# Shaping a helical minibinder to an acidic carrier domain

The site on this carrier domain-containing protein from Sellimonas intestinalis posed a mixed chemical problem: exposed hydrophobic side chains lay among many carboxylates. A binder had to cover the greasy surface without stranding those charges away from water.

Target sequence: MSKNDICEKVMGILKQILDYNNGLIPTTYTEEFGERLSSIEFVTFIVEIESEFEIEIDDDDFELNNMDTVEKIANLVTRYLSEEASQ

The starting design was an 81-residue minibinder: MRVSFFERFLTREQRRQVRKLGRRERRVAILRILLDDAERDYQRRRPRARSSGDREAVAQLRRGIEAAQKLLARFERRAQQ

This is the structural model for those sequences.
């Protein structure tokens, strides 16, 4: 799965949540969106990311600076998928 | 600064209390605080939701509570190990 494919899937999930709260949808994968989600919306987002990619994000990776753009989340997902393949 | 996303939603007093805990216990405590707040908000809003917009907001809040409950259950299992 390419990084671009991961970015598209992440953007799709984000759009669903932001559409629901009438939030501004990012137009690029590098646009910051972290302040557009409430705590509970962010939990929803992360749980859906884990389900989509069948990964379990470690608690230490739950940091705003790791997760405030689509690209950063895609990098995180890529790391987990790569580590899974190495095992 | 490497601040947990969830800690930003706590009061200063709540942050002080959870920082006394070990890392695994702190995660559980923070998520319980967020869940308690969200559940109170849900119970307050649900009977007052009249417009379709209000009902949609209440439904979204319920979905977030359910997601957080699943994450809490995972964190609690790991704290037992």
């Amino acid at each position: 799965m390419s990084k671009n494919d991961i970015c598209e899937k992440v953007m799709g999930i984000l759009k669903q949540i932001l559409d629901y709260n009438n939030g501004l949808i990012p137009t690029t994968y590098t646009e910051e969106f972290g302040e557009r989600l409430s705590s509970i919306e962010f939990v929803t987002f992360i749980v859906e990311i884990e389900s989509e990619f069948e990964i379990e994000i470690d608690d230490d990776d739950f940091e705003l600076n790791n997760m405030d753009t689509v690209e950063k989340i895609a990098n995180l997902v890529t790391r987990y998928l790569s580590e899974e393949a190495s095992q | 600064m490497r601040v947990s996303f969830f800690e930003r939603f706590l009061t200063r007093e709540q942050r002080r209390q959870v920082r006394k805990l070990g890392r695994r216990e702190r995660r559980v405590a923070i998520l319980r605080i967020l869940l308690d707040d969200a559940e109170r908000d849900y119970q307050r809003r649900r009977p007052r939701a009249r417009s379709s917009g209000d009902r949609e907001a209440v439904a979204q809040l319920r979905r977030g509570i359910e997601a957080a409950q699943k994450l809490l259950a995972r964190f609690e299992r790991r704290a037992q190990q």

All structures were computed, and so was every verdict on whether binding rose, fell or held. Each mutant was built on the running best and compared with it.

## Helix 4 and the target's central helix

The first mutant changed R to Y at position 63, where the binder's arginine only grazed the target's Y20 and T44. Predicted affinity rose, and this became the running best. The tyrosine packed against the target's T44 and E48 and hydrogen-bonded to E48, probably because its rigid ring offered both a packing surface and a well-placed hydroxyl.

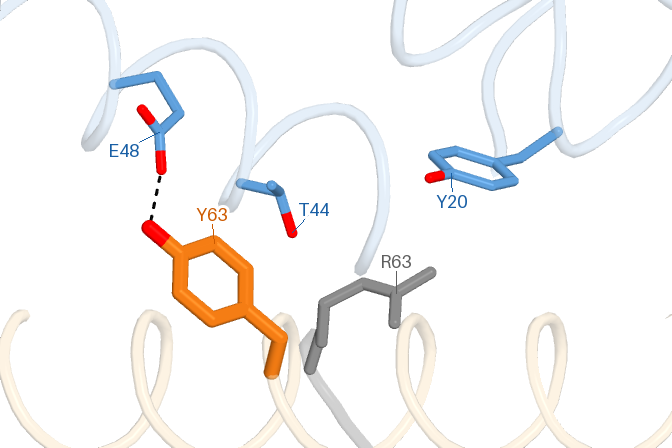
R to Y at position 63 near the target's Y20, T44 and E48, with the old side chain gray, the new one orange and target residues blue. Only one of the repeated predictions is pictured each time, with dashes for its possible hydrogen bonds; the discussion ignores those that don't recur across predictions.

Next came A to M at position 67 and R to Y at position 74. The alanine had rested on the target's V47, while the arginine formed salt bridges with E50 and E56 and hydrogen-bonded to the I57 backbone. Computed binding went down sharply, and the pair was dropped. The model could not place this mutant reliably; losing a cation among carboxylates was a plausible cause, though methionine may have contributed.

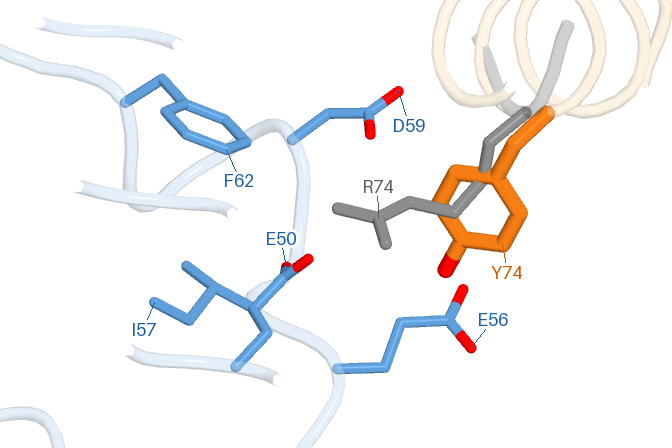
R to Y at position 74, overlaid on the earlier pose, near the target's E50, E56 and I57.

## Helix 1 and the end of helix 4

F to L at position 5 was paired with R to F at position 78. The phenylalanine had touched the target's G34, F42 and L64, and the arginine had bridged to E56 and D59. Predicted affinity held about level, so the running best stayed. The binder's L5 packed on the target's F42, F62, E63 and L64 and made a backbone hydrogen bond with F62, while F78 hardly reached E56. Gains and losses may have cancelled.

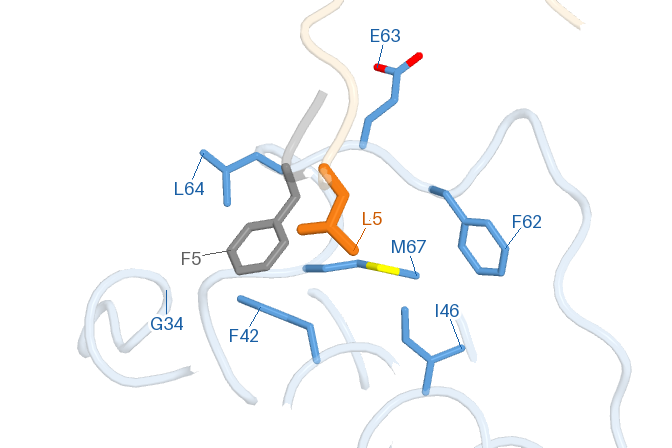
F to L at position 5, with the target's F42, F62, E63 and L64.

Another mutant combined R to Y at position 8, which had a salt bridge to the target's E35, with F to L at position 75, which lay against D59 and F62. It was less likely to bind, by the model, and was set aside. The tyrosine packed on the target's L64 instead, and the leucine only brushed D59. Either the missing charge pair or the smaller packing surface could have been responsible.

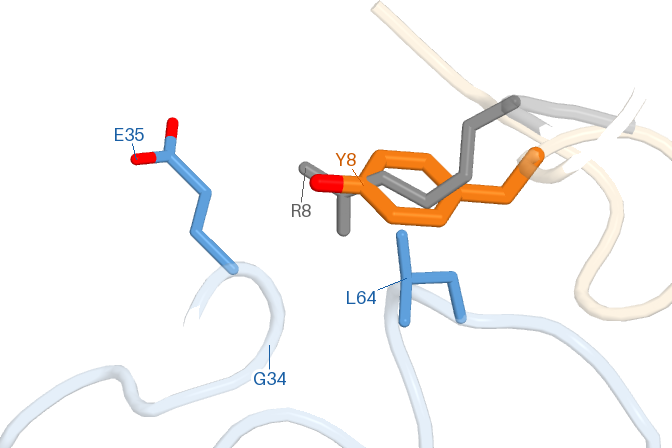
R to Y at position 8, with the target's G34, E35 and L64.

## Around the target's S39, I40 and V47

I to L at position 65 came with A to F at position 67; the old residues had skimmed the target's I40 and packed on V47, respectively. Predicted affinity fell steeply, and neither was kept. No dependable pose emerged. A rigid ring may have been too bulky beside the target's V47, but the mutations were not tested separately.

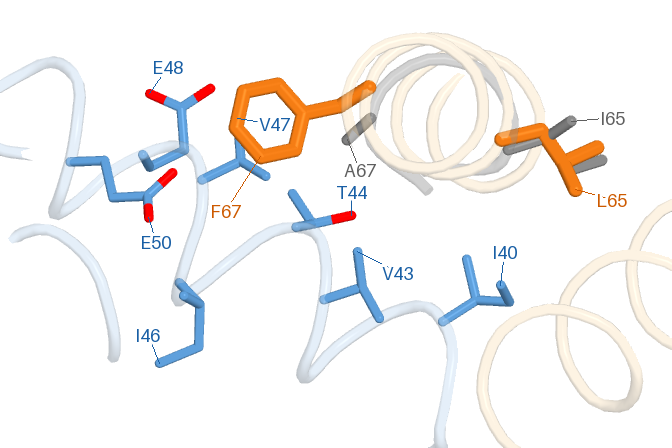
A to F at position 67 and I to L at position 65, overlaid on the earlier pose, near the target's I40, T44 and V47.

The next mutations were F to L at position 9, whose ring covered the target's S38 and S39, and E to D at position 56, which touched Y20. Computed binding went down, leaving the running best in place. Leucine retained only the target's S39, and aspartate scarcely met Y20, so shorter reach at either position could explain the decline.

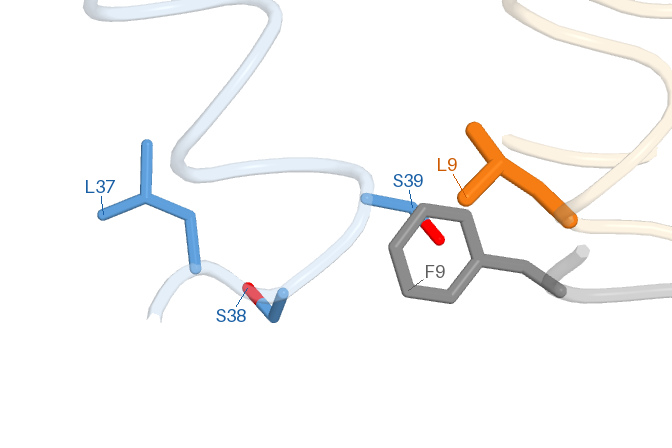
F to L at position 9, with the target's L37, S38 and S39.

L to V at position 34 and E to L at position 56 replaced residues packing on the target's S39 and Y20. The model saw little difference, and the pair was not adopted. Valine touched both S39 and I40 of the target, while leucine made only glancing contact with Y20. A smaller branched hydrophobe apparently sufficed at position 34.

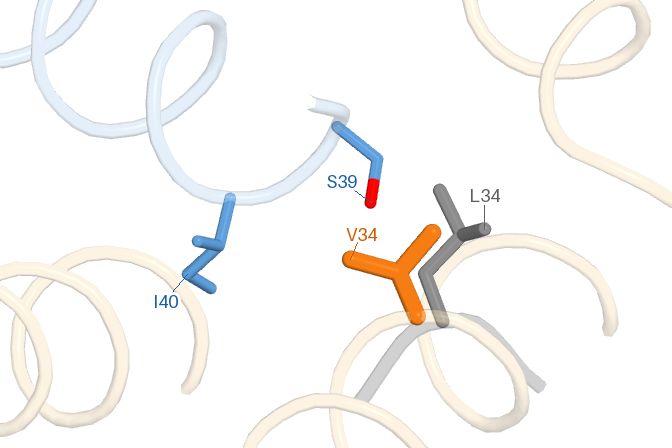
L to V at position 34, with the target's S39 and I40.

## The acidic rim and neighbouring packing

One mutant changed R to K at both positions 23 and 27. Both arginines had paired with the target's D60, and the one at 27 also engaged D59 and E63. Predicted affinity was essentially unchanged, and the arginines stayed. The lysines preserved everything but the salt bridge to the target's E63, suggesting that guanidinium groups were not specifically required.

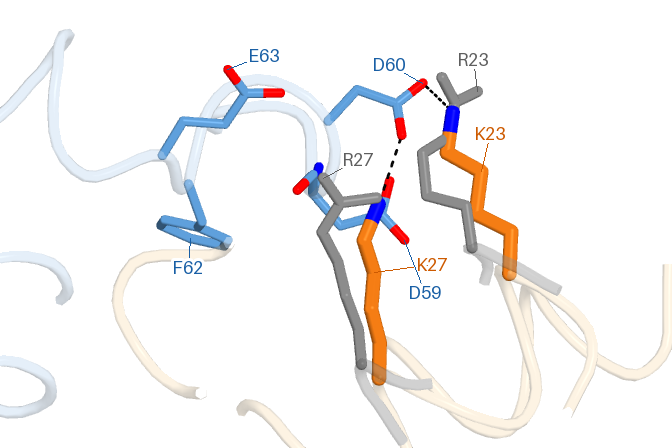
R to K at positions 23 and 27, with the target's D59, D60 and E63.

A to L at position 68, which sat on the target's V43, was tried with R to F at position 78, again replacing the partner of E56 and D59. Predicted affinity fell, and the mutant was discarded. Leucine added packing on the target's I40, but phenylalanine found no lasting contact. Since that same phenylalanine had appeared in a neutral mutant, either the leucine crowded the interface or the earlier mutation at position 5 had masked a cost.

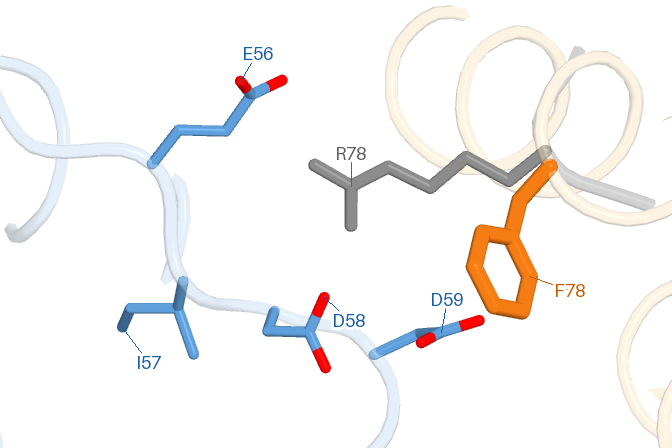
R to F at position 78, with the target's E56, D58 and D59.

L to G at position 34 altered only the residue resting on the target's S39. This mutant was far less likely to bind, by the model, and was rejected. Glycine hardly touched the target's I40, and the salt bridge from the binder's R8 to the target's E35 vanished. Unlike valine, glycine probably left a gap, and it may have loosened helix 3.

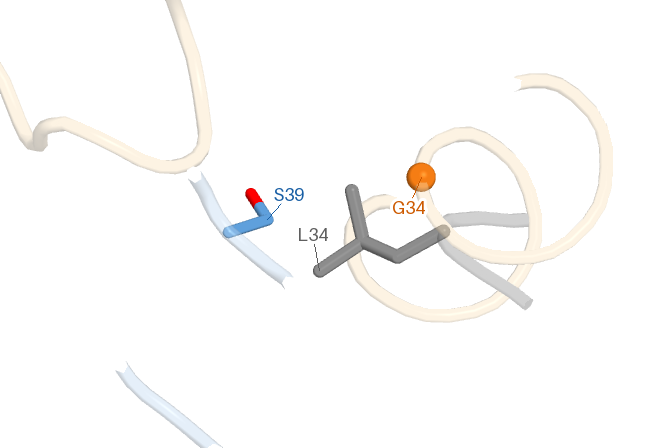
L to G at position 34, beside the target's S39.

A to D at position 38 and F to Q at position 75 replaced residues lying on the target's I40 and on D59 and F62, respectively. Computed binding dropped heavily, so neither carried forward. The aspartate sat against the target's hydrophobic I40, a likely desolvation cost. Glutamine hydrogen-bonded to the target's D59 but, like leucine before it, lost F62.

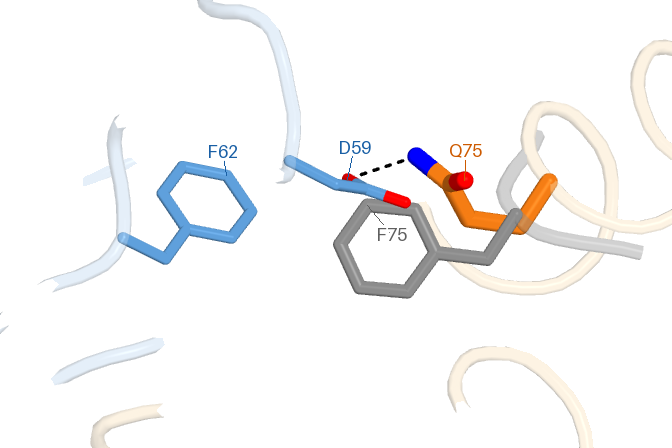
F to Q at position 75, with the target's D59 and F62.

## Helix 1 and the target's loops

F to L at position 6 accompanied R to S at position 27. The phenylalanine had packed on the target's F42 and V43; the arginine had engaged D59, D60 and E63. Predicted affinity rose, and both entered the running best. Leucine packed on the target's F42 and F62, serine hydrogen-bonded to D59, and the binder's F5 gained a backbone hydrogen bond with the target's F62. Smaller side chains may have allowed closer seating, offsetting several lost salt bridges.

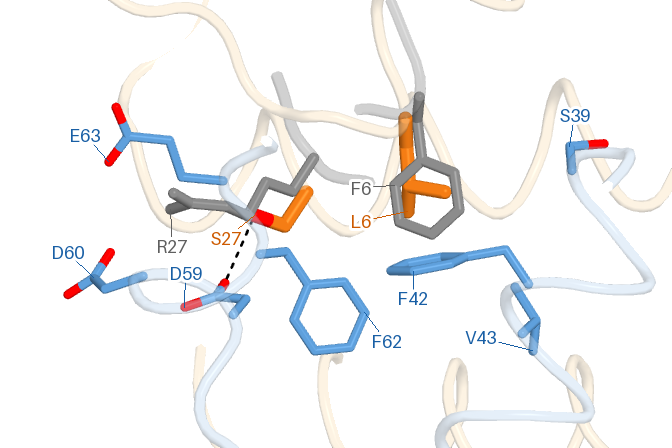
F to L at position 6 and R to S at position 27, with the target's F42, D59 and F62.

Then came M to S at position 1, which had no persistent contact, and F to Y at position 9, over the target's S38 and S39. Computed binding went up, and both were kept. Serine remained uninvolved, whereas tyrosine retained the packing, reached the target's F42 and hydrogen-bonded to the L37 backbone. The binder's V3 also gained a backbone hydrogen bond with the target's L64. The hydroxyl was the likelier contributor, though it was not isolated.

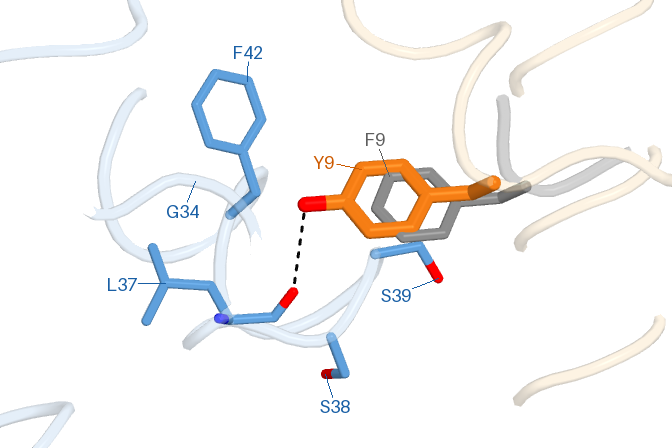
F to Y at position 9, with the target's L37, S38, S39 and F42.

## Along the face of helix 4

Y to I at position 63 was combined with G to F at position 64. The tyrosine had held the target's T44 and E48, while the glycine lightly touched I40 and T44. Predicted affinity plunged, and the running best stood. Isoleucine made no stable contact, and phenylalanine pressed on the target's I40, E41 and T44. The lost hydrogen bond, a ring wedged between helices, or both could account for this.

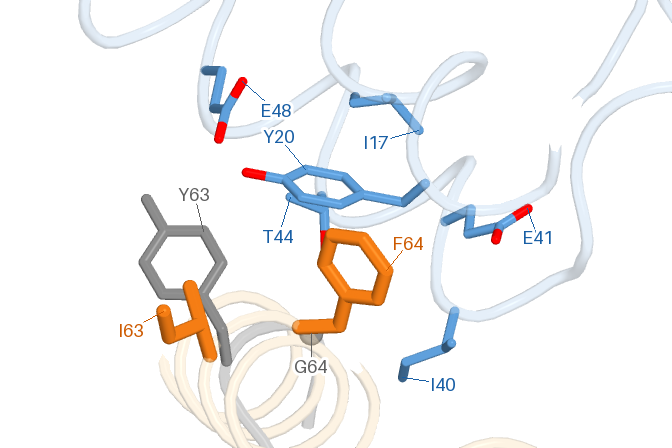
G to F at position 64 and Y to I at position 63, with the target's I40, T44 and E48.

R to D at position 74 replaced a residue that contacted the target's E50, E56 and I57 backbone. The model judged binding much less likely, and the arginine was retained. Aspartate put negative charge beside the target's E50 and E56, presumably turning attraction into repulsion. The earlier tyrosine result also fitted a need for positive charge here.

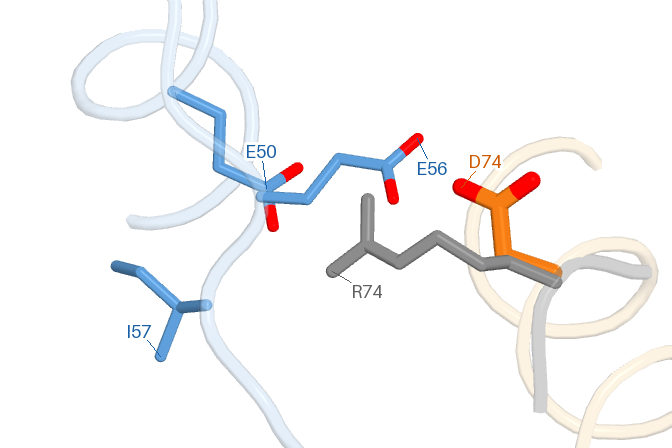
R to D at position 74, with the target's E50, E56 and I57.

E to A at position 56, by then without a consistent contact, was joined by A to L at position 67, on the target's V47. Computed binding went up, making this the running best. The new alanine just reached the target's Y20, while leucine packed on T44 and V47. Leucine may have filled space that suited phenylalanine's shape poorly, although removing an acid near an acidic target could also have helped. The earlier methionine result remained confounded by its partner mutation.

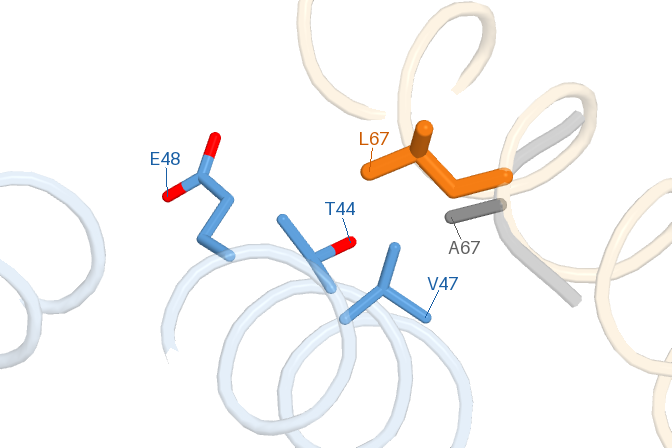
A to L at position 67, with the target's T44, V47 and E48.

L to E at position 34 and L to R at position 71 replaced leucines on the target's S39 and F62. Predicted affinity fell a long way, and both were rejected. Glutamate hydrogen-bonded to the target's S39, and arginine bridged to E50 and D59 while still touching F62, but the binder's F5, L6 and S27 each lost an interaction. Burying charges probably cost more than the new bonds returned.

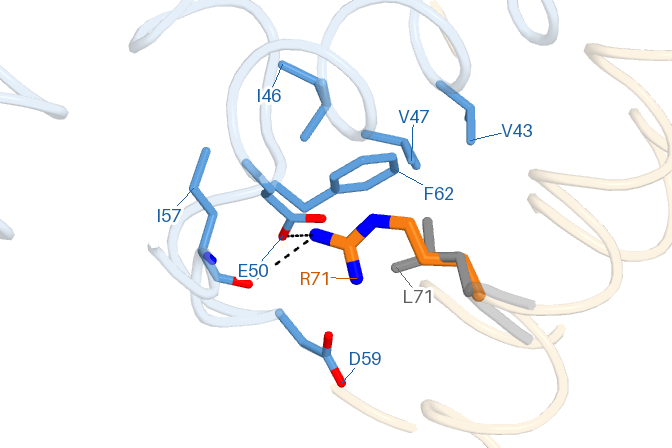
L to R at position 71, with the target's E50, D59 and F62.

## What this target wants from a binder

The best design overall carried S1, L6, Y9, S27, A56, Y63 and L67. Its modelled interface was confident, and its predicted binding was far better than the starting design's.

Final sequence: SRVSFLERYLTREQRRQVRKLGRRERSVAILRILLDDAERDYQRRRPRARSSGDRAAVAQLRYGIELAQKLLARFERRAQQ

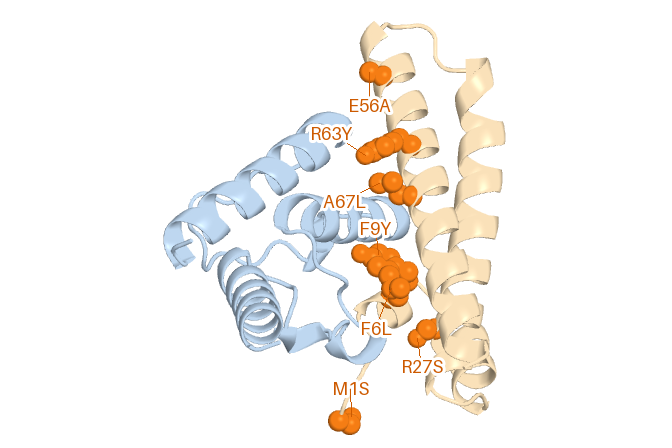
The final complex, with the target pale blue, the binder pale orange and side chains differing from the start as orange spheres.

The predictions favored a hydrophobic centre: binder F5, L6, L71 and F75 over the target's F42, F62 and L64, L67 against T44 and V47, and leucine or valine at position 34 against S39. At the edges they favored tyrosines at binder positions 9 and 63, hydrogen-bonding to the target's L37 backbone and E48. Positive charge mattered most clearly at binder position 74, beside the target's E50 and E56, whereas serine served at position 27.

The predictions argued against glycine at position 34 and an acid at 74. Less certainly, because these mutations came in pairs, they disfavored charges at 34, 38 or 71, aromatic rings at 64 or 67, and smaller side chains at 9 or 75.